Target, an immunity protein from Gammaproteobacteria: MIDFKAMIEKERVYDVVSFFAGCTKGIGYPQLDNFFVRYRFNVVSNGELSKVFDEMLRDGVVNFGNKMLVIKGPNWKEPKFVTEKKYGIS

Starting binder, a nanobody (VHH): QVQLVESGGGLVQPGGSLRLSCAASGFTLSNYYMTWVRQAPGKGPEWIAVISAYTILDRTDSTKGRFTISRDNAKNTLYLQMTSLKPEDTALYYCAKINVETDDFDYRGPGTQVTVSS

A model of the two together, with the target as the first chain:
Amino acid sequence: MIDFKAMIEKERVYDVVSFFAGCTKGIGYPQLDNFFVRYRFNVVSNGELSKVFDEMLRDGVVNFGNKMLVIKGPNWKEPKFVTEKKYGIS
Amino acid sequence: QVQLVESGGGLVQPGGSLRLSCAASGFTLSNYYMTWVRQAPGKGPEWIAVISAYTILDRTDSTKGRFTISRDNAKNTLYLQMTSLKPEDTALYYCAKINVETDDFDYRGPGTQVTVSS
């Protein structure tokens, strides 16, 4: 069971977005935004999430799929905390 | 009873502007993720932008910089300001309340037609 609260609180916004984009189906942007609202509201309210996401789109780290789905881009790389299997990641 | 009612569509010449409105009742619009979607005949739906209390995300590249999503919390109304309209913007435009768990709609309005023609 993944400890989303610990992951979202402790890791860089960039790496958390990369994690969710790298999940099998990716993540809808509203759900991604809502994870941060729930566990780390300040990065939503100060505009950091929006800024980081726009940069990741521009840099090809993430892409849009159907609807508002956020998926891997051509320059996507696995975050270090995923490789290290932190927060209950298998 | 939840209701979304769009208005402000119509016939407009290329290069023109329109502001679409989406009046919401039965819920407080600013508490939810809301979107504008357009549907042209024979094409799939296009998600234009998303808005919540704190976030705006523009989705469709062809409308970025020309279309702006916004809301008026006092009137419980969502807006889409459209400028530099092109014939390819011709579509049915509707607003919707997003279910963040499924990324589908909880509710959508019937839409308002925008026709851009010389």

The site comprises a helical surface of the target, including Tyr29, Pro30, Asp33, Asn34, Phe41 and Phe53, and a strand-and-loop segment bearing Phe64, Lys67 and Met68. All three CDRs of the binder reach it, as does framework Trp47. Numbering is sequential along each chain and follows no antibody scheme. The structures, and each swap's effect on binding, are computed rather than measured. Each mutant is compared with its parent, the best design so far.

With L57Y in CDR2, predicted binding is stronger. Binder Leu57 rests against target Tyr29, Phe53, Phe64 and Met68. Tyrosine stays against Tyr29 and Phe53 and hydrogen-bonds to target Asp54, suggesting that a ring with a polar tip suits this hydrophobic patch and its acidic edge. This mutant becomes the parent.

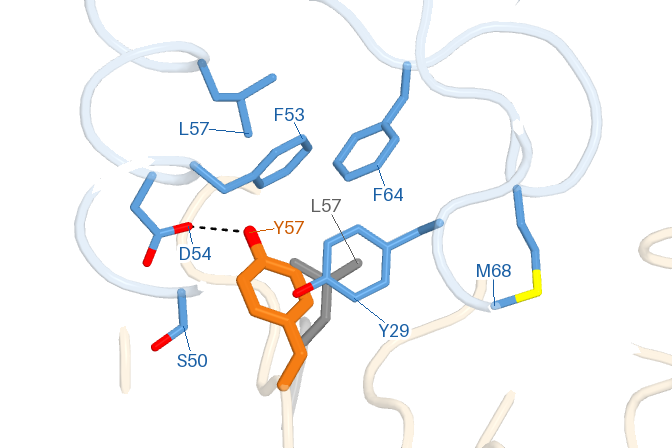
L57Y near target Tyr29, Phe53 and Asp54, with the old side chain gray, the new one orange and target residues blue. Throughout, dashed lines are the polar contacts of just the one model drawn; the text counts only contacts that most of the models share.

V100W in CDR3 is expected to be a much weaker binder. The parent's Val100 fits against target Pro30, Gln31 and Asn34, whereas the mutant cannot be placed reliably on the target. The indole may be too large for this spot.

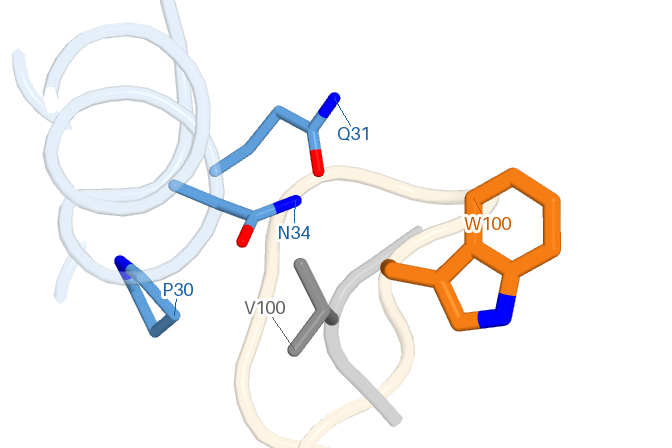
V100W beside target Pro30, Gln31 and Asn34.

Computed binding goes down sharply with Y57D. The binder shifts, and position 57 exchanges its contacts with target Tyr29, Phe53 and Asp54 for a backbone hydrogen bond to target Ser50. A short carboxylate probably covers the aromatic patch poorly and may be repelled by Asp54.

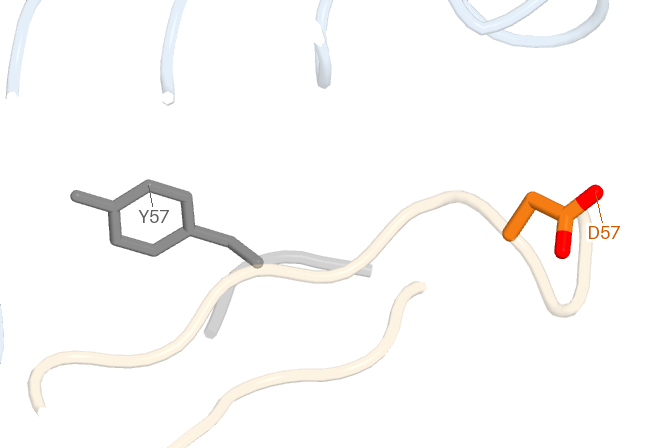
Y57D, with the old binder laid onto the new pose.

V100Y underperforms in silico by a wide margin. No dependable bound arrangement emerges, so there are no new contacts to interpret. As with tryptophan, an aromatic ring may not fit where valine meets target Pro30, Gln31 and Asn34.

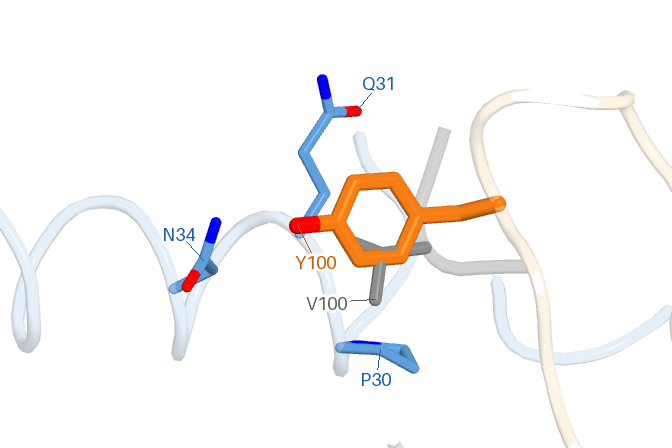
V100Y laid onto the parent's pose, beside target Pro30, Gln31 and Asn34.

The modelled interaction gets weaker with Y57L/D103S. Leucine restores position 57's contacts with target Phe64 and Met68 but cannot hydrogen-bond to Asp54. In CDR3, both Asp103 and its serine replacement only graze the target near Gly28 and Lys67. The lost hydrogen bond is a plausible cause, although this mutant does not separate the swaps.

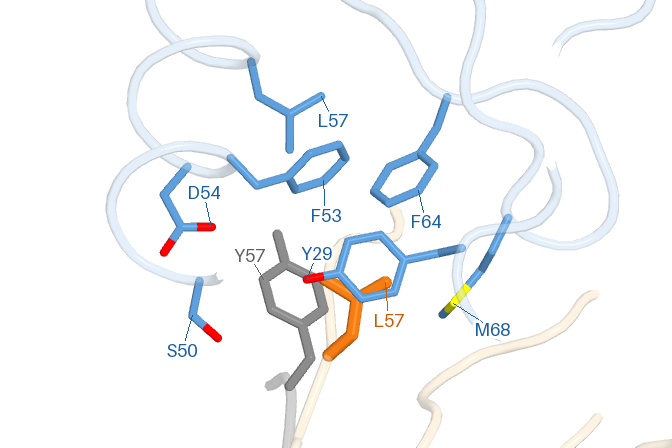
Y57L among target Tyr29, Phe53, Asp54, Phe64 and Met68.

For T55D/Y57L, both in CDR2, predicted binding is much weaker. Binder Thr55 hydrogen-bonds to target Asp33 and touches Val44; in the mutant's shifted pose, Asp55 merely brushes target Ser50. Binder Leu57 lies against target Tyr29 and Asp33, without the bond to Asp54. Repulsion between the new aspartate and target Asp33 may add to the cost of losing tyrosine.

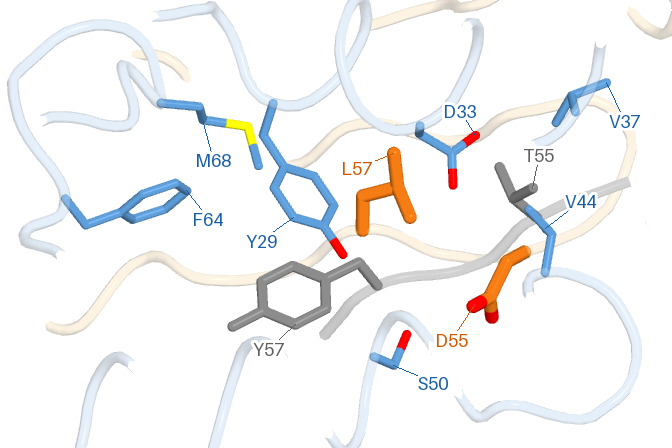
T55D/Y57L with target Tyr29, Asp33, Val44 and Ser50.

R59T/V100L underperforms the parent in silico. In CDR2, Arg59 contacts target Phe64, while Thr59 contacts Met68 instead. Binder Leu100 keeps target Pro30 and Asn34 but loses Gln31. A new salt bridge between binder Lys64 and target Asp54 apparently does not compensate, and either swap could be responsible for the decline.

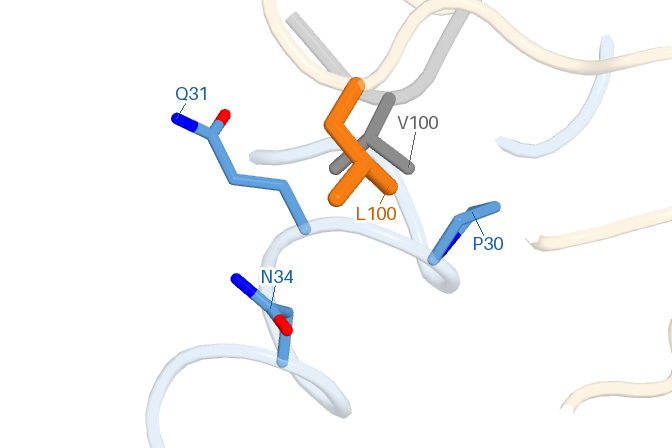
V100L beside target Pro30, Gln31 and Asn34.

With V100S, computed binding goes down steeply. Valine's fit against target Pro30, Gln31 and Asn34 gives way to a complex with no well-defined geometry. Excess bulk cannot explain a loss with serine, so the swaps at this position together suggest a need for a side chain that is both compact and nonpolar.

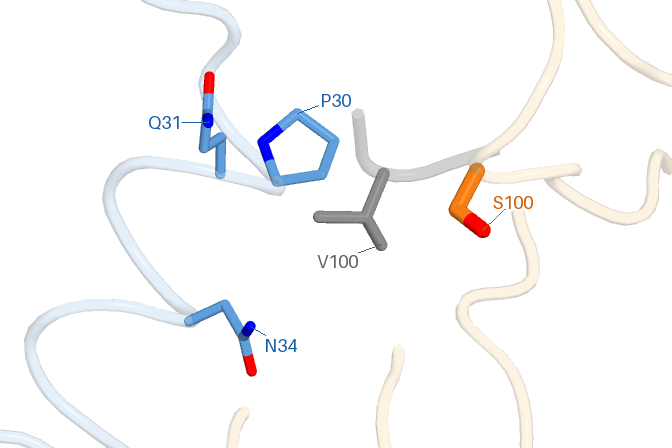
V100S laid onto the parent's pose, near target Pro30, Gln31 and Asn34.

Y54F/D103N is expected to be a stronger binder. In CDR2, Phe54 lies against target Val37 and Phe41 just as tyrosine does, so the hydroxyl seems dispensable on this nonpolar surface. Binder Asn103 turns aspartate's glancing contacts into a hydrogen bond with the backbone of target Lys67, perhaps because an amide can donate a hydrogen bond and a carboxylate cannot. Neither swap is tested alone, and both join L57Y in the new parent.

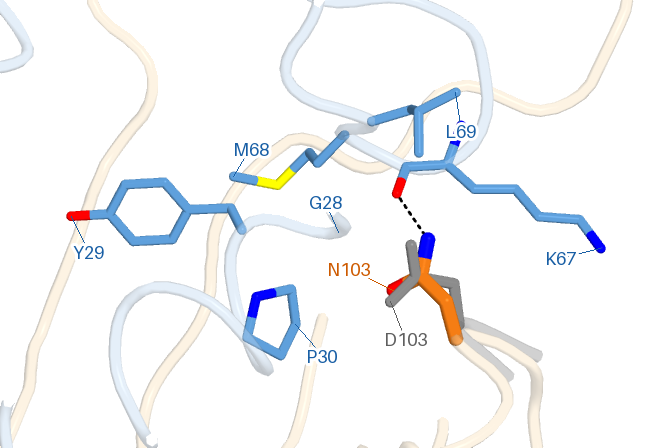
D103N near target Gly28, Pro30, Lys67 and Met68.

Predicted binding is weaker for Y57A. In this parent, Tyr57 spans target Tyr29, Phe53, Phe64 and Met68 while hydrogen-bonding to Asp54. Alanine reaches only Tyr29, presumably leaving most of the patch uncovered.

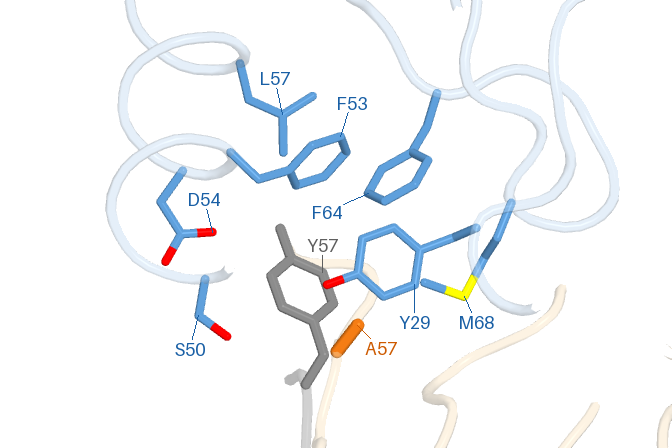
Y57A facing target Tyr29, Phe53, Asp54, Phe64 and Met68.

The modelled interaction gets much weaker with Y33N/Y57H. In CDR1, Tyr33 lies across target Pro30, Asp33 and Asn34, hydrogen-bonding to Asp33 and the Asn34 backbone; asparagine retains only the Pro30 contact. Binder His57 still meets target Tyr29, Phe53 and Phe64 but loses Asp54 and Met68. Both replacements appear too short to do tyrosine's work, though their separate costs are unknown.

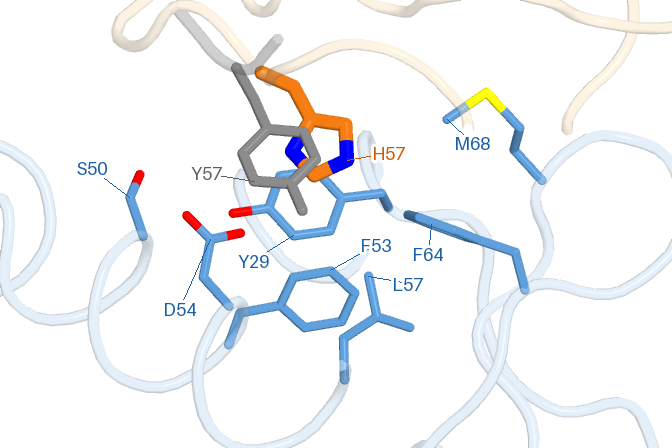
Y57H among target Tyr29, Phe53, Asp54 and Phe64.

Y57L/N103S greatly underperforms in silico. Binder Leu57 keeps target Tyr29, Phe64 and Met68 but gives up Phe53 and the hydrogen bond to Asp54. Binder Ser103 lacks the bond to the target Lys67 backbone and only skims Gly28, Pro30 and Gln31. Losing polar anchors in both CDR2 and CDR3 may explain the size of the drop.

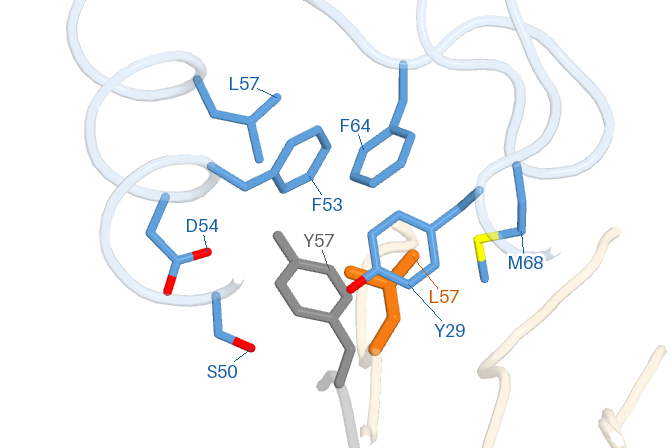
Y57L near target Tyr29, Phe53, Asp54 and Met68.

With Y57L alone, computed binding goes down. Leucine again holds target Tyr29, Phe64 and Met68 while missing Phe53 and Asp54, which isolates the advantage of tyrosine. The decline is smaller than for Y57L/N103S from the same parent, suggesting that binder Asn103 also contributes, at least when position 57 is leucine.

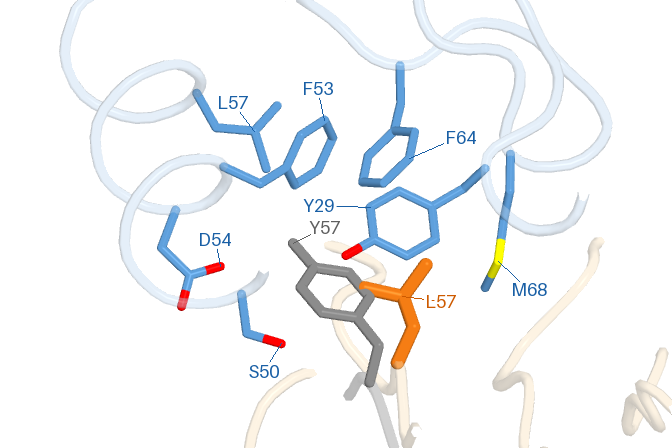
Y57L beside target Tyr29, Phe53, Asp54 and Phe64.

A53E/E101A outperforms the parent in silico. Binder position 53, in CDR2, makes no stable target contact as either alanine or glutamate. In CDR3, Glu101 grazes target Gln31, and Ala101 has no lasting contact. The contacts do not explain the gain or assign it to either swap. Both are carried into the new parent.

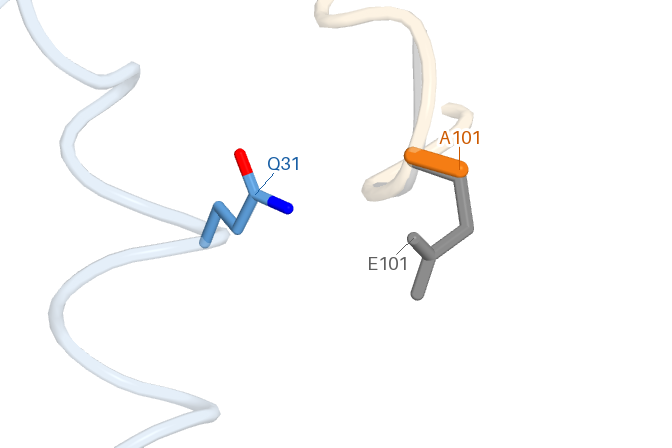
E101A near target Gln31.

For S52Y/N103Y, predicted binding is far weaker. In the parent, Ser52 of CDR2 lightly touches target Asp33, and Asn103 bonds to the target Lys67 backbone. The mutant has no reliable placement on the target. Either ring might crowd the interface, and the asparagine amide is also gone.

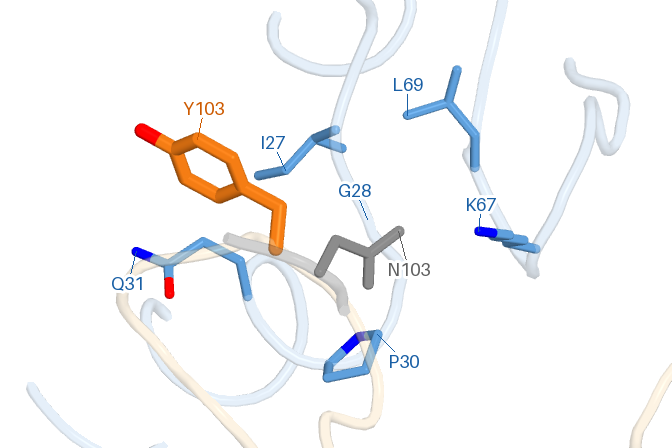
N103Y with target Gly28, Pro30, Gln31 and Lys67.

Y57L/F105I is expected to be a far weaker binder. Leucine at 57 gives up target Ser50, Phe53 and Asp54, including the hydrogen bond. Binder position 105, in CDR3, has no persistent target contact before or after. The drop exceeds that for Y57L alone, so Phe105 may support the loop's shape, although those mutants have different parents.

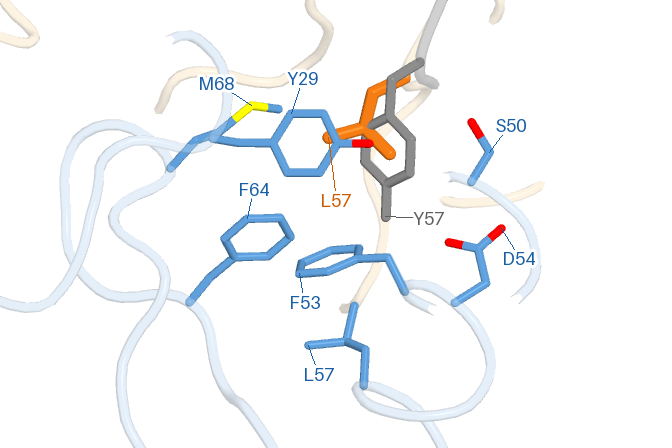
Y57L among target Tyr29, Ser50, Phe53 and Asp54.

The best design overall is A53E/Y54F/L57Y/E101A/D103N, whose predicted binding is much stronger than that of the starting nanobody and whose interface is modelled with confidence.

Final sequence: QVQLVESGGGLVQPGGSLRLSCAASGFTLSNYYMTWVRQAPGKGPEWIAVISEFTIYDRTDSTKGRFTISRDNAKNTLYLQMTSLKPEDTALYYCAKINVATNDFDYRGPGTQVTVSS

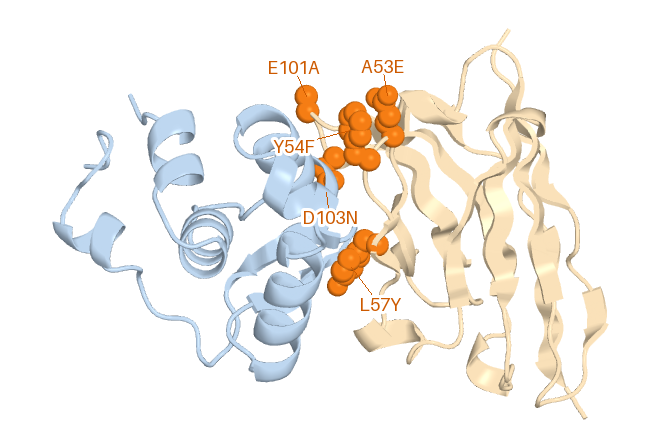
The final complex, with the target pale blue, the binder pale orange and side chains that differ from the start as orange spheres.

Against this target, the predictions most clearly favor tyrosine at binder position 57. Its ring covers the patch formed by target Tyr29, Phe53, Phe64 and Met68, and it hydrogen-bonds to Asp54. Leucine, alanine and aspartate each give weaker computed binding. The predictions also favor compact, nonpolar valine at 100, against target Pro30 and Gln31. Binder Phe54, on target Val37 and Phe41, and Asn103, bonded to the target Lys67 backbone, are favored as a pair. So are binder Glu53 and Ala101, for no evident structural reason.

The remaining modelled interface includes binder Tyr33 and Thr55, both hydrogen-bonded to target Asp33, and binder Asp104, in a salt bridge with target Lys67. Binder Trp47, Val50, Arg59 and Asp61 cover the target surface around Phe64 and Met68, and binder Ile98 meets target Pro30. None of these is changed on its own, so their importance is inferred mainly from contacts.

The predictions argue against large aromatics or serine at binder position 100, and against a short or acidic side chain at 57. On the less direct evidence of paired swaps, they also disfavor asparagine at 33, aspartate at 55, serine at 103, isoleucine at 105, and tyrosines at 52 and 103 together.